# Design review: a helical minibinder against PurS

The target is the bacterial phosphoribosylformylglycinamidine synthase subunit PurS: MFNAKICVRFKNGVLDPQGAAIKGALNHLGFEAEDVRVGKLIEVKLKAGNLEEAKAKVRMMCEKLLANPVLEDFSFEVVEESI

The starting design is a 94-residue minibinder: SLKEAMKELREILEGFSIKELKELLRENIKKMKEAKEKYKNDPVAKAIIEYKASSAAGAPEYANMPDEKVTHEELMLQPLSILIQAIRIADALQ

Computed backbone of the complex, before any changes:
Amino acid sequence: MFNAKICVRFKNGVLDPQGAAIKGALNHLGFEAEDVRVGKLIEVKLKAGNLEEAKAKVRMMCEKLLANPVLEDFSFEVVEESI
Amino acid sequence: SLKEAMKELREILEGFSIKELKELLRENIKKMKEAKEKYKNDPVAKAIIEYKASSAAGAPEYANMPDEKVTHEELMLQPLSILIQAIRIADALQ
């Protein structure tokens, strides 16, 4: 059993409306934020024969569903779950 | 083939004016809303559609942005994104 931590975020230059709203809220509270970007952290447990197979499956999840290939980038880390 | 579809669609959209891109983007947003309604009683399809819509959350802002405040490239990526995600949704639901 493997655990994957997947980060999905907007590419540089892509408008992030939630980030813009949060920047405004932070500035209102007196924190001088320059740029705020909101991403997704997705944690997946999966079965695989080995670590390399697990990473390949996670990459396919990102490419087929989890990340918008036009507007987003993804990164991930996969670790084997201890018994 | 997804990579080929992205290249072909990008080349087509590069030929659109800013006003044509906004019109297409508004139609794309309308079609996404229609898809959400069509699949509201299918939990798997609904989840996929809603998740992918979250990755295009800036689309309405670009559709309403003054022409002088948006570049052609920035705007073109929005309908490209929605069209590519529609292909991926169709593939996922087969």
């Amino acid at each position: 059993m493997f655990n994957a931590k997947i980060c999905v975020r907007f590419k540089n230059g892509v408008l992030d409306p939630q980030g813009a709203a949060i920047k405004g809220a932070l500035n209102h509270l007196g924190f001088e934020a320059e740029d705020v970007r909101v991403g997704k952290l997705i944690e997946v447990k999966l079965k695989a024969g080995n670590l390399e197979e697990a990473k390949a499956k996670v990459r396919m999840m990102c490419e087929k569903l989890l990340a918008n290939p036009v507007l987003e980038d993804f990164s991930f880390e996969v670790v084997e779950e201890s018994i | 083939s997804l990579k080929e579809a992205m290249k072909e669609l990008r080349e087509i959209l590069e030929g659109f004016s800013i006003k044509e891109l906004k019109e297409l983007l508004r139609e794309n947003i309308k079609k996404m809303k229609e898809a959400k309604e069509k699949y509201k009683n299918d939990p798997v399809a609904k989840a996929i559609i809603e998740y992918k819509a979250s990755s295009a959350a800036g689309a309405p802002e670009y559709a309403n942005m003054p022409d002088e405040k948006v570049t052609h490239e920035e705007l073109m990526l929005q309908p490209l994104s929605i069209l590519i995600q529609a292909i991926r949704i169709a593939d996922a639901l087969q």

The site centers on two target loops, one carrying L15, with P17 just beyond it, and the other running from L65 to L71. Both offer hydrophobic side chains and backbone groups available for hydrogen bonding. Target K40, I42 and E72 border them on strands, and E63 and K64 on a helix. Binder helix 3 spans both loops, while helix 4 lies along target N68 to L71.

All structures and binding effects described here come from computational prediction, not from laboratory measurement.

## Helices 3 and 4 along the target loops

The first mutant is A57Q+R88M. Binder A57, on helix 3, only grazes target P17. Binder R88, on helix 4, packs against target K64 and P69 and hydrogen-bonds to the backbone of E63, K64 and A67. The predicted binding call is a large gain, and this becomes the working design. Q57 now rests on target P17, while M88 keeps the arginine's packing without its hydrogen bonds. Binder K52 gains a bond to the target A67 backbone and binder I84 reaches target P69, though binder S55 loses its backbone bond to target N68. Better packing may outweigh the lost bonds, but neither substitution can be credited alone.

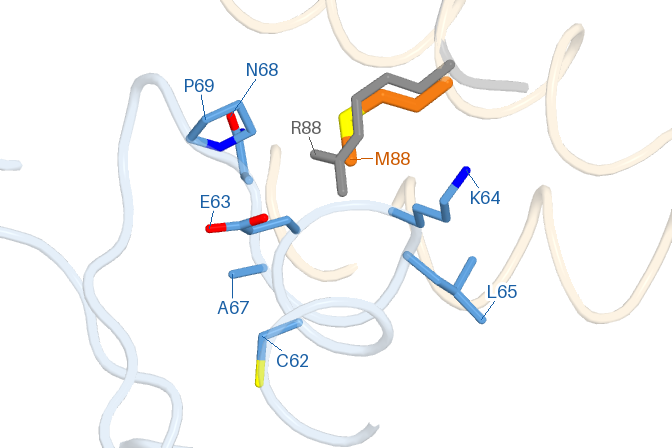
R88M beside target E63, K64, A67 and P69, with the old side chain gray, the new one orange and target residues blue. These views use one predicted model apiece and draw its polar contacts as dashes; the text goes by what most predictions agree on, which may be fewer bonds.

I48Y replaces a helix 3 isoleucine that leans on target L65. One would expect this mutant to bind far more weakly than the working design. The tyrosine still meets L65, but binder K52 and Y62 lose their bonds to the backbone of target A67 and L15, respectively. The larger ring may shift how the helix sits.

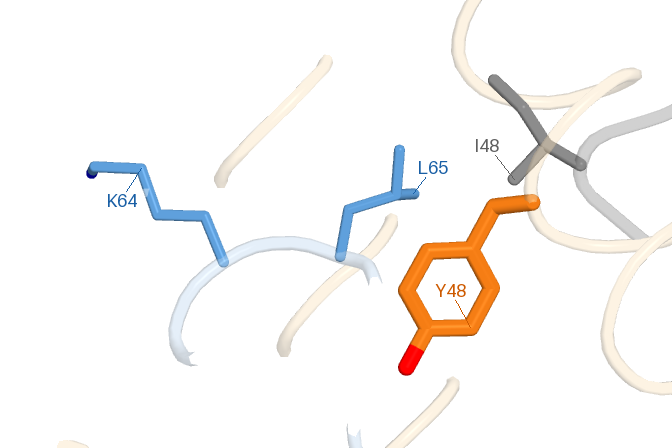
I48Y beside target K64 and L65.

L77Y puts an aromatic ring on helix 4 where leucine contacts target V70. Its predicted binding is judged about equivalent, so leucine stays. The tyrosine also contacts V70, apparently finding room but no additional partner.

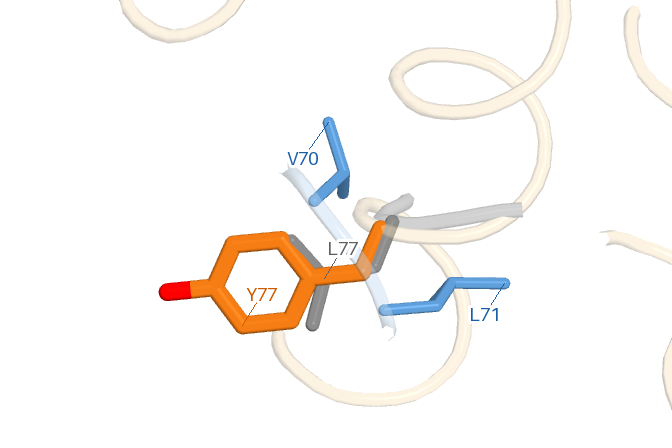
L77Y beside target V70 and L71.

L80M changes another leucine facing target V70, one turn along. The computed call is essentially no change, and the substitution is not kept. Methionine preserves the contact, suggesting that either hydrophobic side chain can cover this valine.

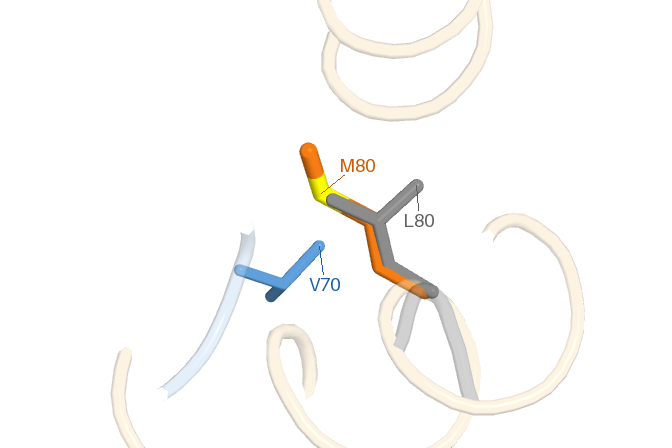
L80M beside target V70.

## Around target K40, L66 and N68

In Y51M+Q85I, the original tyrosine on helix 3 lies against target K40, I42 and L66 and hydrogen-bonds to the L66 backbone. The glutamine on helix 4 touches target N68. This mutant is expected to bind more weakly than the working design. M51 contacts target L65 and L66 but gives up the strand residues and the hydrogen bond, while I85 stays against N68. Losing the tyrosine's ring and hydroxyl is a plausible cause, though both substitutions may contribute.

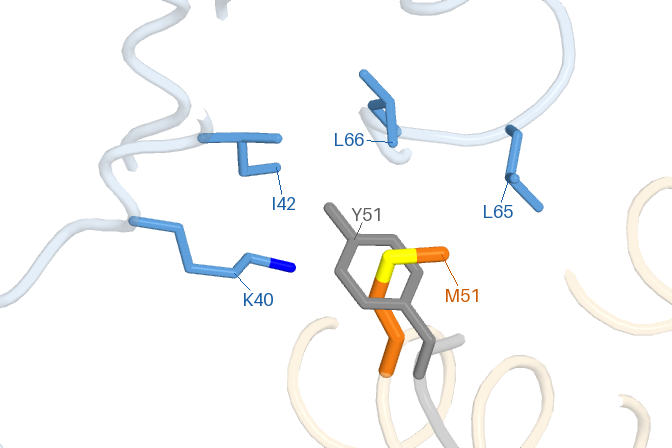
Y51M among target K40, I42, L65 and L66.

S55D+Q85S changes two binder residues that touch target N68, with S55 also hydrogen-bonding to target K40 and E72. Modelled binding is judged about the same, and neither is carried forward. Both new side chains hydrogen-bond to N68, but D55 brings negative charge close to target E72, and binder K52 and Y62 each lose a bond to the target backbone. The gains and costs may cancel.

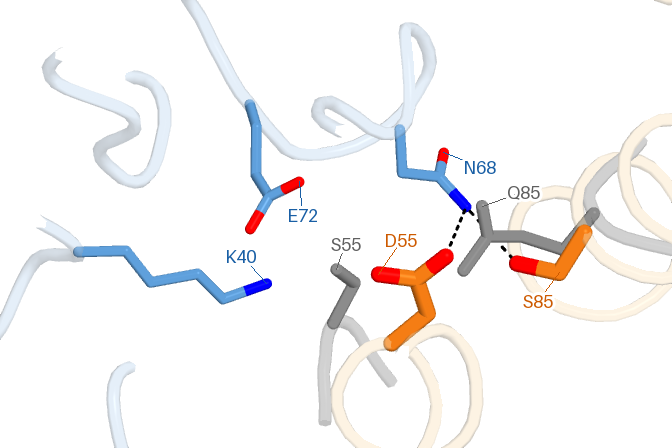
S55D+Q85S beside target K40, N68 and E72.

Y51M+Y62Q removes two helix 3 tyrosines. Y51 spans target K40, I42 and L66, while Y62 rests on target L15 and bonds to its backbone. The predicted call is a large loss. The mutant cannot be placed reliably on the target, so its contacts are unknown. Weakening the hold on both loops at once may leave the helix poorly anchored.

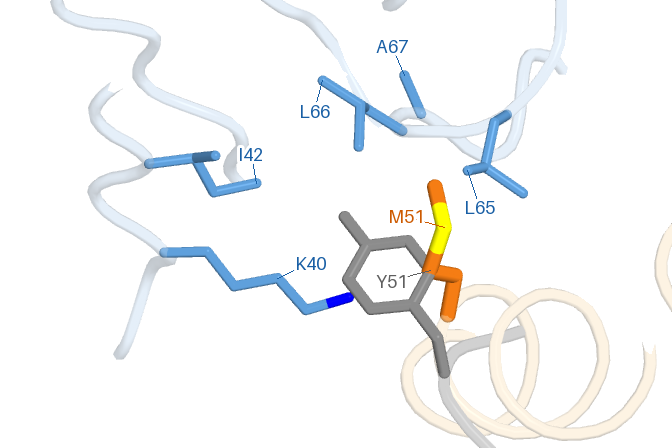
Y51M, with the mutant laid onto the working design's pose, beside target K40, I42, L65, L66 and A67.

## The P17 and P69 patches and the surface between

Q57S+M88R shortens the glutamine lying on target P17 and restores arginine where methionine meets target K64 and P69. One would expect far weaker binding than with the working design. S57 contacts target F10 and bonds to the L15 backbone, and R88 recovers its backbone bonds. Binder K52, however, loses its packing on target L65 and its bonds to L65 and A67. The new hydrogen bonds may be poor compensation for dislodging K52 and stripping water from a charged arginine.

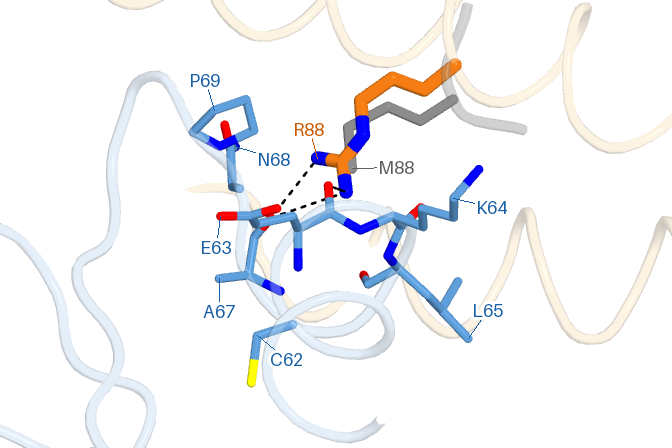
M88R beside target E63, K64, L65, A67 and P69.

Q78M+S81L makes helix 4 more hydrophobic. Q78 only brushes target L71, whereas S81 sits against target V70 and L71 and hydrogen-bonds to N68. Predicted binding is judged far worse. M78 reaches target L15 and P17, and L81 meets F10 and L71 but loses N68 and V70. The added bulk seems to push the binder into a different, less favorable seating.

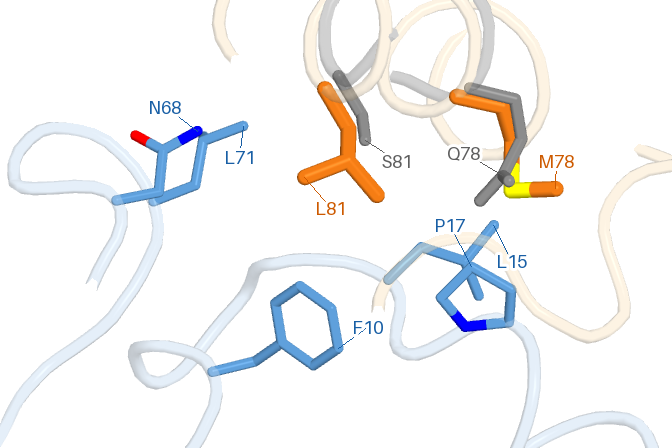
Q78M+S81L, with the old binder laid onto the new pose, among target F10, L15, P17, N68 and L71.

Y51L+M88V shrinks the tyrosine spanning target K40, I42 and L66 and the methionine against target K64 and P69. The computed call is a loss. L51 touches only target L65 and L66, without a hydrogen bond, and V88 touches only L65. Both side chains probably lack the reach of those they replace.

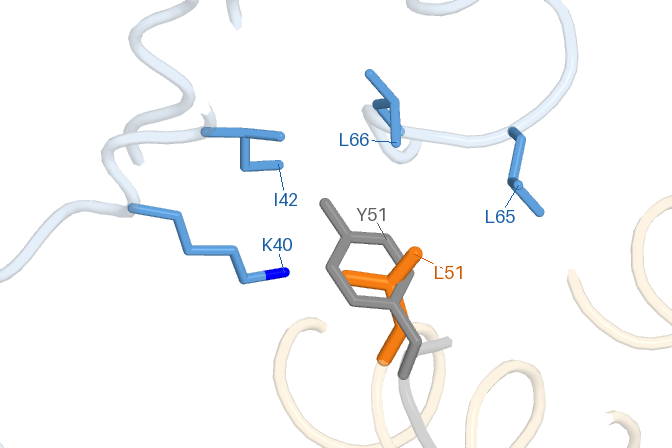
Y51L among target K40, I42, L65 and L66.

S55D+G58S replaces the serine bonded to target K40 and E72, along with a helix 3 glycine that skims target P17. The mutant is expected to bind more weakly. D55 forms a salt bridge with K40 but again lies near the like charge of E72, and S58 presses on P17. Binder S54 loses its bond to target K40, and binder E61 leaves target L15. Since S55D is tolerated alongside Q85S, crowding at position 58 is a reasonable suspicion, though the aspartate's contacts also differ here.

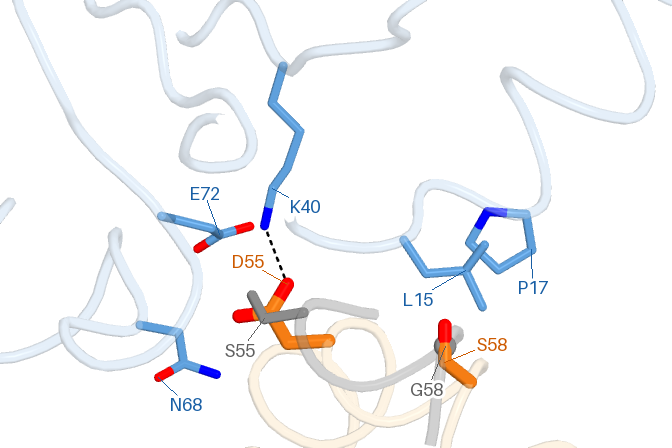
S55D+G58S beside target L15, P17, K40, N68 and E72.

Q57P+S81G replaces the glutamine on target P17 and the serine against target N68, V70 and L71. Its modelled binding comes out roughly equivalent, and the working design stands. P57 contacts target F10, and G81 bonds to N68 through its backbone. Proline and glycine usually disfavor helices, but these replacement contacts may offset that cost.

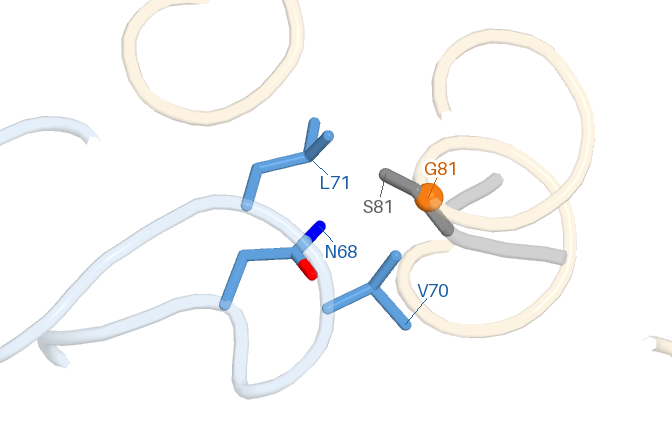
S81G beside target N68, V70 and L71.

## Helix 3 from target L15 to I42

Q57I+Y62R changes the same glutamine on target P17, plus the tyrosine that holds target L15. The predicted binding call is a loss. R62 keeps both the packing and the backbone bond at L15, but I57 scarcely reaches P17, and binder E61 loses contact with both target residues. The patch appears to loosen as a whole, and either substitution could be responsible.

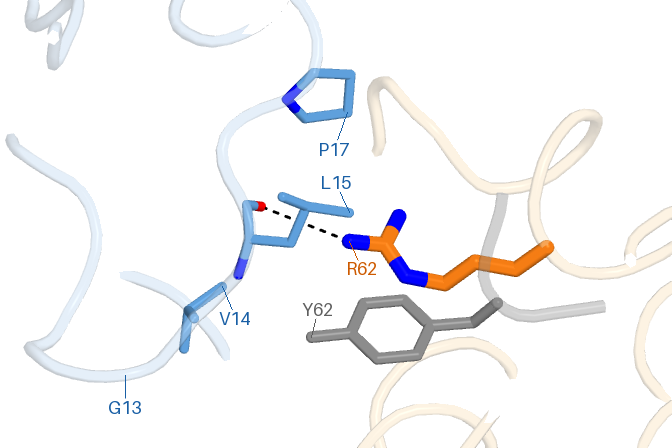
Y62R beside target G13, V14, L15 and P17.

E61F+S81V replaces a helix 3 glutamate lying across target L15 and P17, and the serine that meets target N68, V70 and L71. One would expect this mutant to bind far more weakly. F61 finds no lasting contact, V81 retains only target L71, and binder Y62 loses its bond to the L15 backbone. Greater hydrophobicity seems of little use when the shapes do not fit.

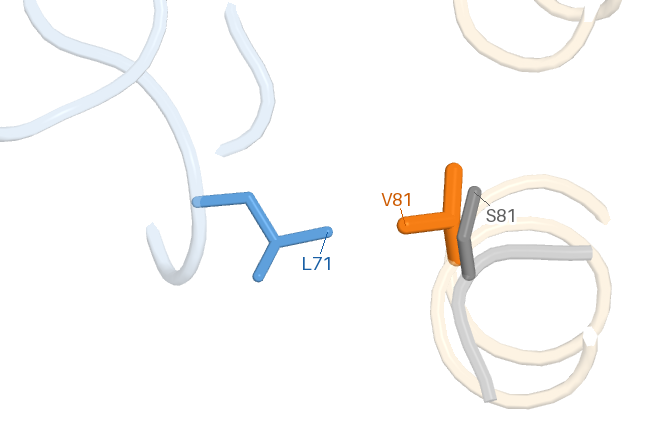
S81V, with the old binder laid onto the new pose, beside target L71.

E23K+Y51I combines a charge reversal on helix 2, where E23 has no stable target contact, with replacement of the tyrosine on target K40, I42 and L66. Its computed binding is judged worse. K23 likewise makes no stable contact, and I51 touches only target L65. The missing tyrosine is the likelier cause, since every mutant lacking it fares worse, although a longer-range charge effect cannot be excluded.

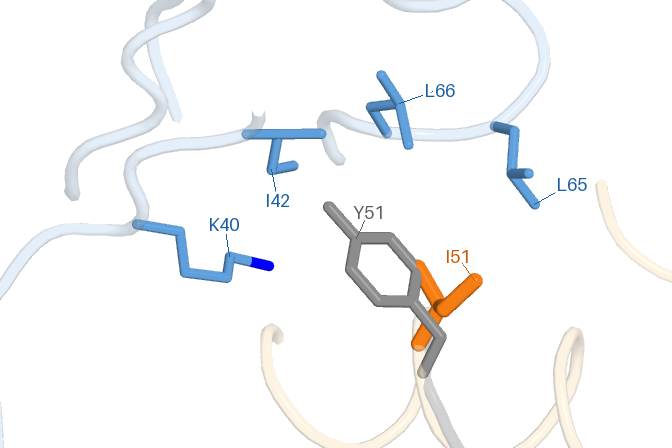
Y51I among target K40, I42, L65 and L66.

## Between target N68, L71 and P17

A56N enlarges a helix 3 alanine that has no persistent contact with the target. The predicted call is a gain, and A56N joins A57Q+R88M in the working design. N56 only lightly touches target N68 and L71. Its neighbor, binder S55, gains a hydrogen bond to N68 and now packs against target E72 instead of bonding to it. The benefit may come from this rearranged polar network, since the asparagine's own contacts explain little.

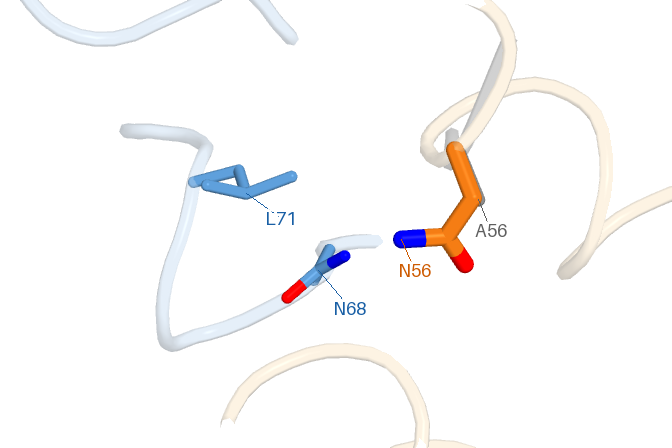
A56N beside target N68 and L71.

G58W+S81T is made on this updated design, where G58 grazes target L15 and P17 and S81 rests against target V70 and L71. Binding is expected to be far weaker. W58 contacts target P17 and Q18, while T81 keeps the serine's packing and bonds to N68. However, binder Q57 leaves target P17 and binder E61 leaves L15. The tryptophan may wedge its neighbors away, though the threonine could share the blame.

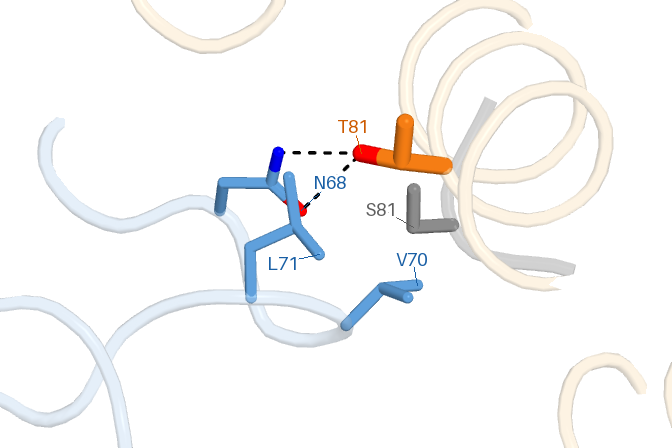
S81T beside target N68, V70 and L71.

G58P changes only that glycine near target L15 and P17. Its predicted binding is judged far worse than the working design's. Proline contacts target F10, L15 and P17, but binder S55 loses its bond to target N68 and its packing on E72. Added bulk at a close approach would fit all the replacements at position 58, and proline may also distort the helix.

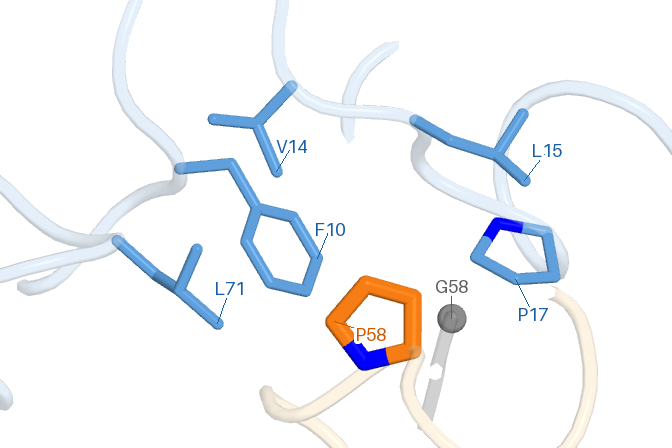
G58P among target F10, V14, L15, P17 and L71.

## The interface as a whole

The best design overall is A56N+A57Q+R88M, predicted to bind far better than the starting design and to form a confidently modelled interface: SLKEAMKELREILEGFSIKELKELLRENIKKMKEAKEKYKNDPVAKAIIEYKASSNQGAPEYANMPDEKVTHEELMLQPLSILIQAIMIADALQ

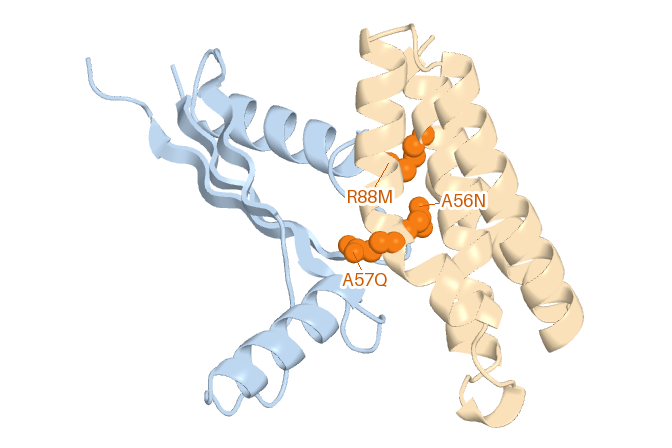
The final complex, with the target pale blue, the binder pale orange and the side chains of A56N+A57Q+R88M as orange spheres.

The predictions favor a binder whose helix 3 holds both target loops through packing and hydrogen bonds to their backbone. Tyrosine suits position 51, where it spans target K40, I42 and L66 as no tested aliphatic replacement does. Binder K52 bonds to target L65 and A67, while binder Q57, E61 and Y62 cover target L15 and P17. Between the loops, binder S54 bonds to target K40, and the neutral polar S55 and N56 face target N68. Only A56N shows a predicted gain in isolation.

On helix 4, the predictions favor hydrophobic cover for target P69 and V70 from positions 77, 80, 84 and 88. Tyrosine at 77 and methionine at 80 are tolerated without benefit. Methionine at 88, paired with glutamine at 57, is preferred to the combinations containing arginine.

The predictions also favor keeping glycine at binder position 58 and a very small residue at 81, although the evidence at 81 comes entirely from paired substitutions. They argue against adding bulk at either position, putting tyrosine at 48 or giving up the tyrosines at 51 and 62, and more generally against gaining a local contact at the expense of those its neighbors already make.